# Design review: a minibinder against a bacterial HicA-family addiction module toxin

Target, the HicA-family toxin: MPSIPRRVIEASLLIKGFVKEDGTHHCYFHHEYKGKRTGSYTYTSHGSGFKEYDDNLLNQMKKQLRLKRFGEVRDLLKCPMTKDLYNEKLREDGLID

Starting binder: NRLRREYREFSRRMYRLFQEEFGGEASERQLREFYRIVADLFPLYRAFLEELRSKVRSREDREYMERQKRKYMRQLEKVLREELRELRAAQ

Predicted starting complex, target first:
């Protein structure tokens, strides 16, 4: 599968209910629902060496994002998984109310 | 027509940020990379706008959706500014 640009990952997460917490070496994105952190998170790394995320890097995000299938990671970090659909998946898994 | 209007509005706003960062001194490579960034981000902006439009039922909903649109646009602008600073530093 084609790599996903870091900027697309970051912009997608911001649309989908994640709140950015910028650090020195990493930028963290924490998922929120009804104003509270849900426990889902991921991070991106600063620097020119991390501008593209291949399947290996994206697969490492699966557990952090609490998704069961790799395809869902790509759907969330690009298209077509929406904010509401991601919330519903977490609800179906009993991770949020 | 909506697609073309939205693309023009989006790219114009992003180009303003590009001009702020480079002051008219961008190389041809930097300009090409800028348009690649715009091409990457615009589909996300479109998808967001379509999701918002699918939920609008009243005037109150429209005002709320416009606030969400402005909030998201500020987030995209932060992403773009970071990309542009890195692009400038890589010259």
């Amino acid at each position: 599968m084609p790599s996903i640009p870091r900027r697309v990952i970051e912009a997608s997460l911001l649309i989908k209910g994640f709140v950015k917490e910028d650090g020195t070496h990493h930028c963290y994105f924490h998922h929120e629902y009804k104003g509270k952190r849900t426990g889902s998170y991921t991070y991106t790394s600063h620097g020119s060496g991390f501008k593209e995320y291949d399947d290996n890097l994206l697969n490492q995000m699966k557990k952090q994002l609490r998704l069961k299938r790799f395809g869902e990671v790509r759907d969330l970090l690009k298209c077509p998984m929406t904010k509401d659909l991601y919330n519903e998946k977490l609800r179906e898994d009993g991770l949020i109310d | 027509n909506r697609l073309r209007r939205e693309y023009r509005e989006f790219s114009r706003r992003m180009y303003r940020l590009f001009q702020e960062e480079f002051g008219g001194e961008a190389s041809e490579r930097q300009l090409r990379e800028f348009y690649r960034i715009v091409a990457d981000l615009f589909p996300l902006y479109r998808a967001f706008l379509e999701e918002l439009r699918s939920k609008v039922r009243s005037r109150e909903d429209r005002e709320y959706m416009e606030r969400q649109k402005r909030k998201y646009m500020r987030q995209l602008e932060k992403v773009l500014r970071e990309e542009l600073r890195e692009l400038r530093a890589a010259q």

All structures and binding effects described here were computed, and none were measured.

## Candidate 1: D40Q + E86K

Binder D40, on helix 2, lay against target R7 and V8 and formed a salt bridge with R7. E86, on helix 3, paired with target R6 and K51. Predicted affinity after both mutations was reduced, so the starting binder remained the baseline.

Q40 hydrogen-bonded to target R7, K86 found no lasting partner, and packing on target R7, L14 and I15 thinned. Making the binder more positive opposite a basic patch was the likely cost.

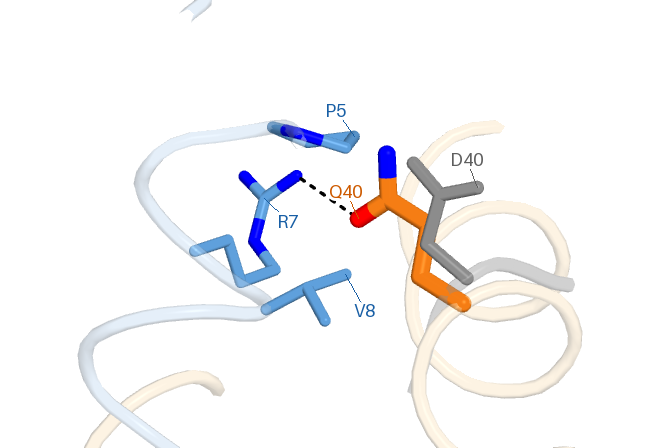
D40Q beside target P5, R7 and V8, with the old side chain gray, the new one orange and target residues blue. Throughout, dashed lines are the polar contacts of just the one model drawn; the description keeps to bonds found in a majority of the models.

## Candidate 2: D40K + L76M + V79S + E82D

Binder D40 and V79 both touched target R7, and L76 grazed target A11. E82 paired with target K20, close to the acidic E10 and D22. This variant was predicted to be far less able to bind and was dropped.

It had no reliable bound structure. Lysine facing target R7 plausibly caused repulsion, though the four effects could not be separated.

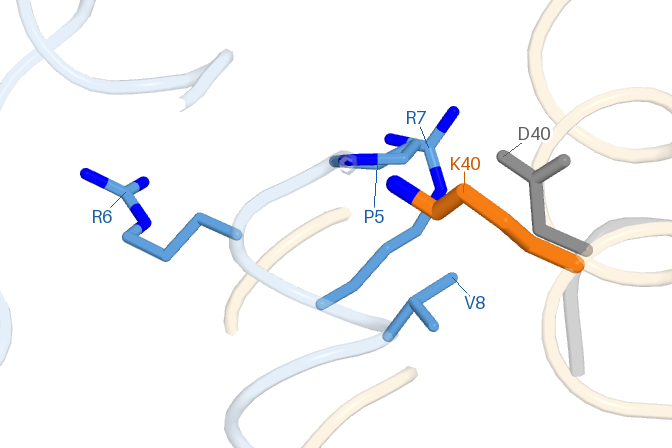
D40K overlaid on the baseline pose, with target P5, R6, R7 and V8.

## Candidate 3: L41A

Binder L41, on helix 2, rested against target R7. The computed effect of alanine on binding was strongly negative, and leucine stayed.

The complex could not be modelled with confidence. Leucine may support the hydrocarbon stem of the arginine, the binder's own fold, or both.

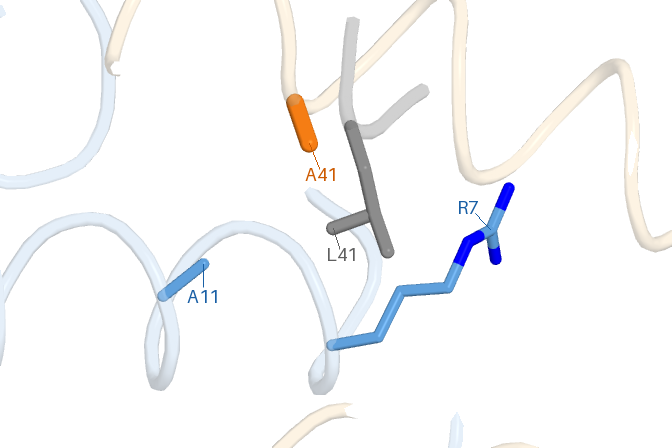
L41A with target R7 and A11.

## Candidate 4: K55I

Binder K55, on helix 2, formed a salt bridge with target D84. Set against the baseline, the isoleucine variant was a weaker predicted binder and was not kept.

I55 made no persistent contact, and binder F48 lost target I15. A hydrocarbon side chain cannot replace a charge pair, which probably explained the decline.

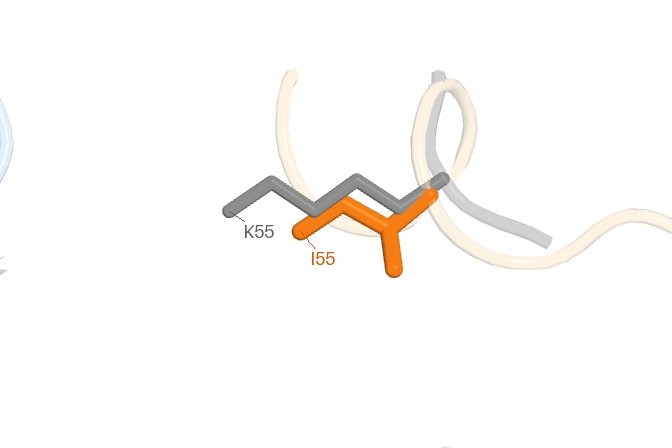
K55I, with the old binder overlaid on the new pose.

## Candidate 5: L44V

Binder L44, on helix 2, sat against target V8 and A11. With valine introduced, the predicted verdict for binding was a large improvement, and L44V entered the baseline.

V44 contacted target A11 and S12. Valine branches next to the backbone, a compact shape that may fit these small residues better than leucine does.

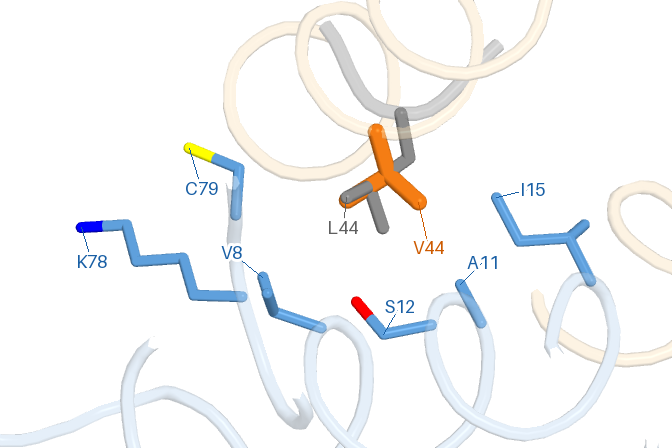
L44V among target V8, A11, S12, I15, K78 and C79.

## Candidate 6: Q75L

Binder Q75, on helix 3, leaned on target L14. Predicted affinity after Q75L was essentially unchanged, and glutamine stayed.

Leucine touched the same residue, suggesting that the carbon stem of glutamine already covered it adequately.

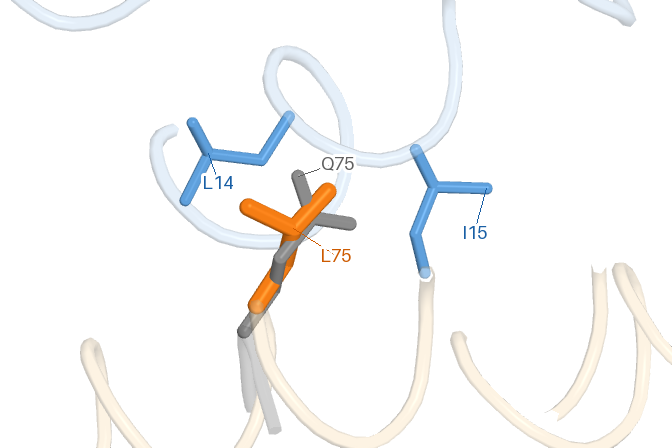
Q75L with target L14 and I15.

## Candidate 7: A47Q

Binder A47, on helix 2, had no consistent contact with the target. Glutamine was expected to leave the binder better able to bind, and it was carried forward.

Q47 reached target I15. The longer side chain probably covered surface that alanine left open.

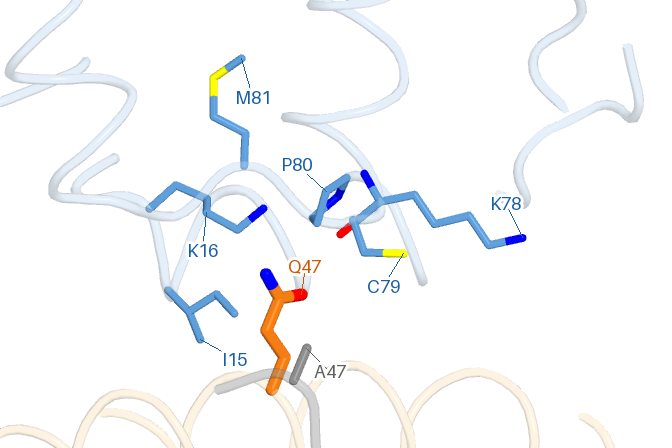
A47Q near target I15, K16 and P80.

## Candidate 8: Q47D + K78Y

Binder Q47 lay on target I15, while binder K78, on helix 3, only brushed target K20. The pair's modelled effect on binding was negative, and neither mutation was kept.

D47 left target I15 and just grazed C79. Y78 lay against target K20 and hydrogen-bonded to D22. Placing a short, charged group near a nonpolar patch may have outweighed those gains.

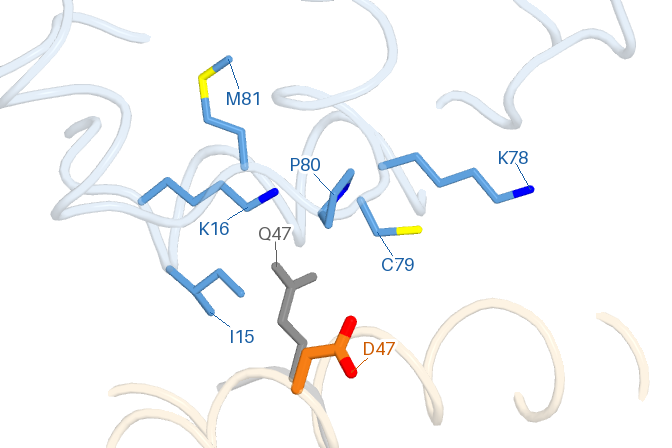
Q47D near target I15, K16, C79 and P80.

## Candidate 9: E83K

Binder E83, on helix 3, formed salt bridges with target R6 and R7. Compared with the baseline, the lysine variant was a far weaker predicted binder and was discarded.

No dependable binding pose emerged. The likeliest reason was repulsion between the new positive charge and the two arginines.

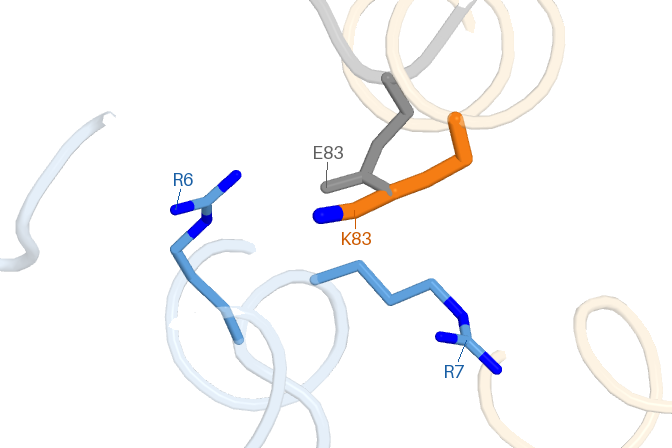
E83K with target R6 and R7.

## Candidate 10: V44I

Binder V44 now contacted target A11 and I15. For isoleucine, the computed verdict on binding was no real change, so valine stayed.

I44 added target V8, S12 and K78, and binder Q47 gained a hydrogen bond to the backbone of target P80. The extra contacts brought no clear benefit. The branching that isoleucine shares with valine may matter more than size.

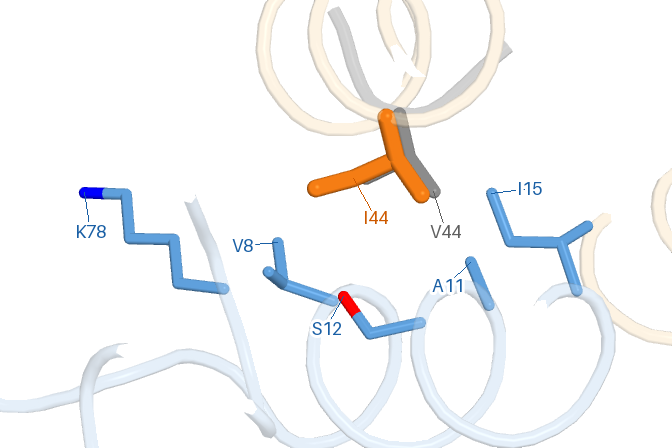
V44I among target V8, A11, S12, I15 and K78.

## Candidate 11: Y64E + K78E

On binder helix 3, Y64 had no regular target partner and K78 skimmed target K20. Predicted affinity improved, and both mutations joined the baseline.

Neither glutamate held a target contact, so the contacts did not explain the gain. Longer-range attraction to the target's basic residues was one possibility.

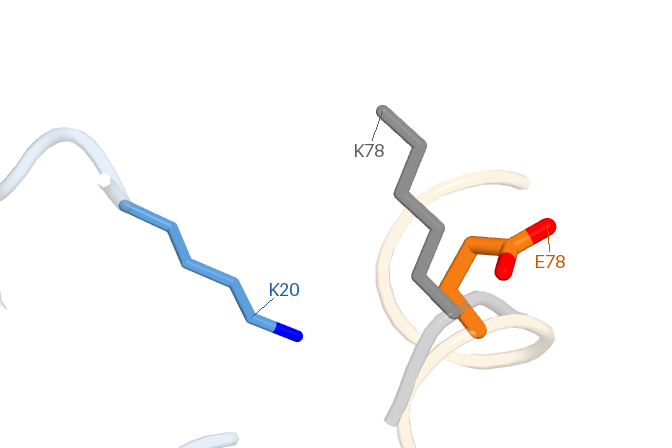
Binder K78E with target K20.

## Candidate 12: D40A + Q47M + E82R + E83Y

Binder D40 paired with target R7, and E83 with target R6 and R7. Q47 rested on target I15, and E82 grazed target H46. The variant was predicted to be much less able to bind and was set aside.

A40 only brushed target V8, and Y83 touched target R7 without a charge pair. R82 paired with target D22 but sat near R7 and K20, while M47 spread over the target loop from C79 to T82. Binder I37 and L41 also lost target R7. Dismantling the site around that arginine probably dominated.

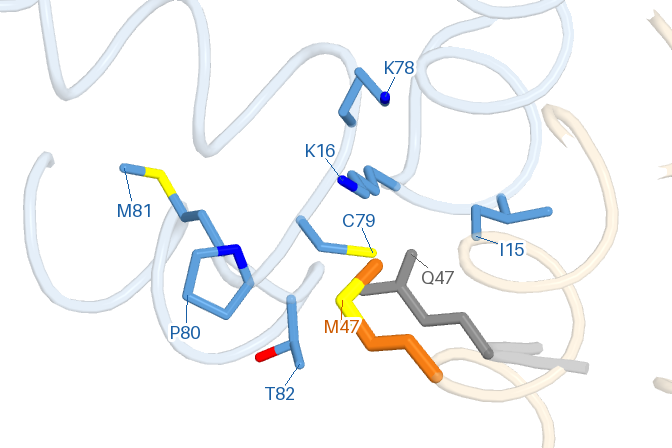
Q47M with target I15, K16 and the stretch from K78 to T82.

## Candidate 13: F48G + L52Q + L76M + V79I

On binder helix 2, F48 touched target I15 and L52 had no stable contact. On helix 3, L76 touched target A11 and V79 touched target R7. The combined effect on predicted binding was positive, and all four were adopted.

G48 barely reached target I15, Q52 grazed target K83, M76 kept target A11, and I79 lay across target E10, A11 and L14. Binder Q47 exchanged target I15 for a hydrogen bond to the P80 backbone. Binder E51 gained one to target T82, while Y72 lost its contacts with target A11 and L14. Removing the ring may have let helix 2 settle as isoleucine filled space, but no mutation was isolated.

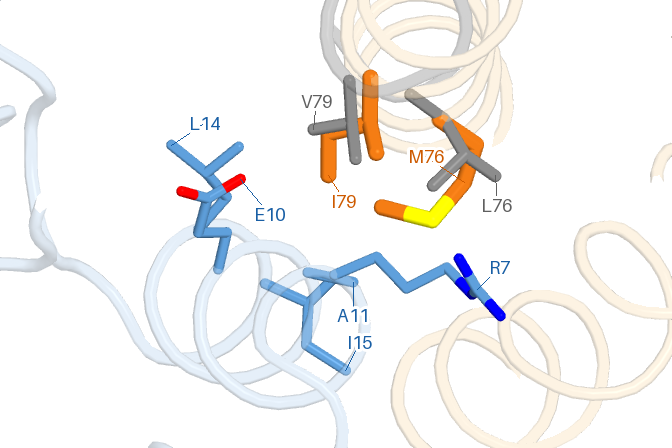
V79I and L76M with target R7, E10, A11, L14 and I15.

## Candidate 14: Q75L

Binder Q75 still rested on target L14. Set against the updated baseline, the leucine variant was a roughly equivalent predicted binder and was not adopted.

L75 kept that contact, while target I15 gained binder M76 and lost V44. Extra hydrophobicity here again seemed to add little.

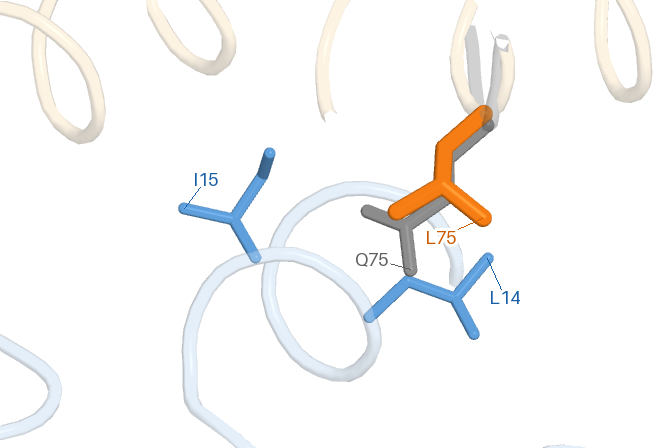
Q75L beside target L14 and I15.

## Candidate 15: G48N + E86K

Binder G48 scarcely met target I15, and E86 paired with target R6 and K51. The predicted verdict for binding was impairment, and the baseline stood.

N48 contacted target I15 and K16, but binder Q47 and E51 lost hydrogen bonds to target K16 and the K83 backbone, respectively. K86 faced the like charge of target R6. Crowding, repulsion or both could have been responsible.

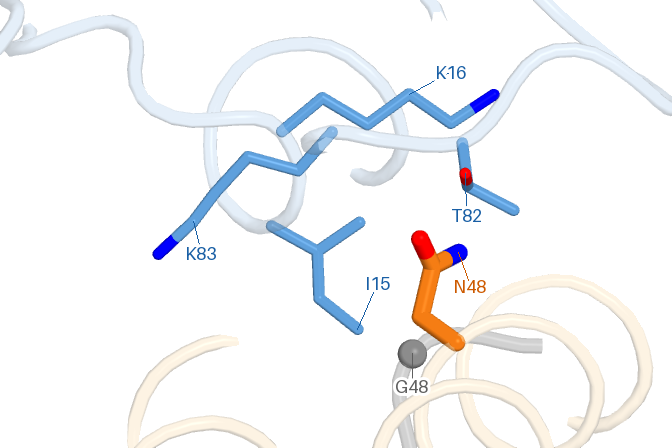
G48N with target I15, K16, T82 and K83.

## Candidate 16: E86Q

Binder E86, salt-bridged to target R6 and K51, was here mutated alone. Computed affinity was about the same, and glutamate was retained.

Q86 only brushed those residues. The salt bridges therefore looked dispensable, perhaps because water screens exposed charges.

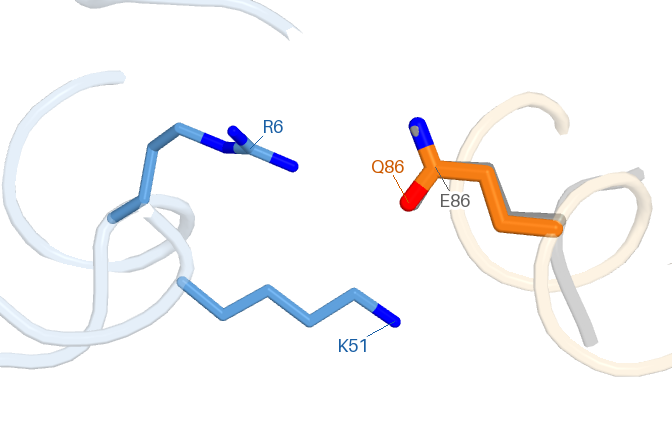
E86Q with target R6 and K51.

## Candidate 17: I37L + E83N

Binder I37, on helix 2, and E83 both lay against target R7, with E83 adding a salt bridge. The variant was predicted to be about as able to bind, and the baseline was kept.

Both replacements still touched target R7. Tolerance of asparagine suggested that E83K had suffered more from its positive charge than from losing the acid.

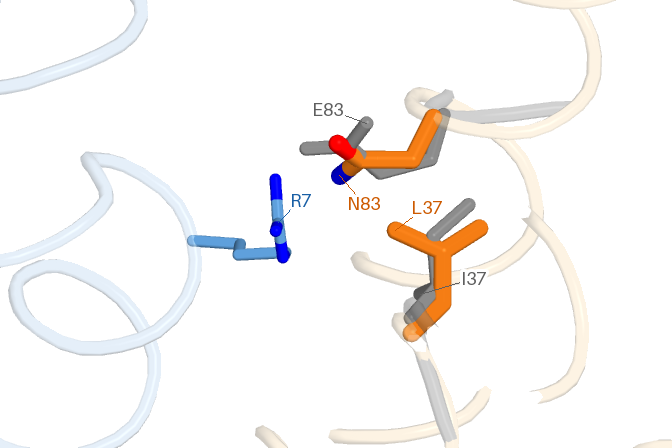
E83N and I37L with target R7.

## Candidate 18: Q47S + Q68L

Binder Q47 hydrogen-bonded to target K16 and the P80 backbone, while Q68, on helix 3, skimmed target K83. The modelled effect on binding was roughly neutral, and neither mutation was carried forward.

Neither new residue held a target contact, but binder Y72 gained a hydrogen bond to the backbone of target I15. That may have compensated, or Q47 may have mattered less in this baseline than when it was introduced.

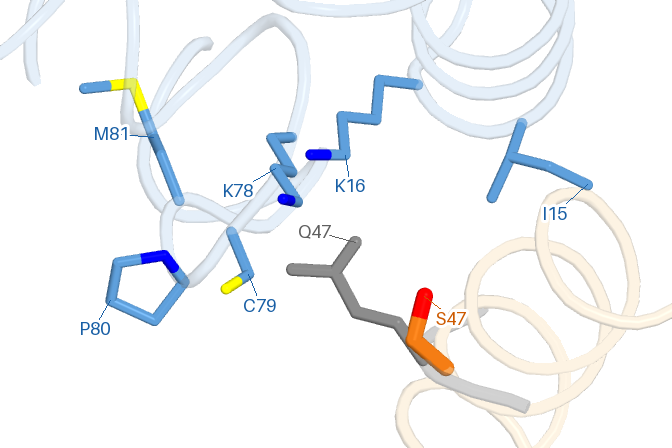
Q47S near target I15, K16 and P80.

## Candidate 19: E51D

Binder E51, on helix 2, lay along target T82, K83 and D84, hydrogen-bonding to T82 and to the backbone of the other two. The aspartate variant was a comparable predicted binder, and glutamate stayed.

D51 touched target T82 and remained near D84, but lost the hydrogen bonds. Binder Q47 shifted from the target's P80 backbone to its K78 backbone and I15. The loop apparently accepted more than one arrangement.

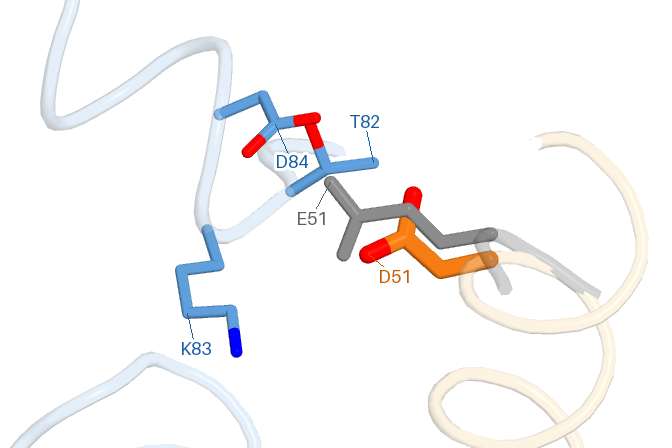
E51D with target T82, K83 and D84.

## The final design and what the predictions favored

The best design was candidate 13: NRLRREYREFSRRMYRLFQEEFGGEASERQLREFYRIVADLFPVYRQGLEEQRSKVRSREDREEMERQKRKYMRQMEEILREELRELRAAQ

It carried L44V + A47Q + F48G + L52Q + Y64E + L76M + K78E + V79I and was predicted to bind far better than the start.

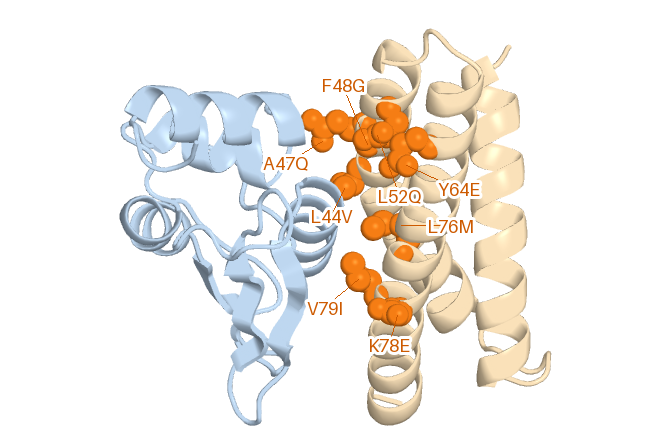
The final complex, with the target pale blue, the binder pale orange and side chains that differ from the start as orange spheres.

The predictions favored surrounding target R7 with an acid at binder position 40, leucine at 41 and an aliphatic side chain at 37. Every candidate that replaced D40 fared worse, although each carried other mutations. Binder positions 83 and 86 accepted glutamate or a neutral amide.

Against target A11, S12, L14 and I15, the clearest preference was valine or isoleucine at binder position 44. G48, Q52, M76 and I79 were favored as a group, and E64 and E78 as a pair. Toward the target's P80 to D84 stretch, lysine at binder position 55 was favored opposite D84. Glutamine outperformed alanine at 47, though the particular hydrogen bonds of binder positions 47 and 51 appeared replaceable.

The predictions argued against shrinking L41 to alanine, returning to leucine at 44, or replacing K55 with isoleucine. They also disfavored positive charge facing target R6 and R7, shown directly at binder position 83 and suggested by combined mutations at 40, 82 and 86.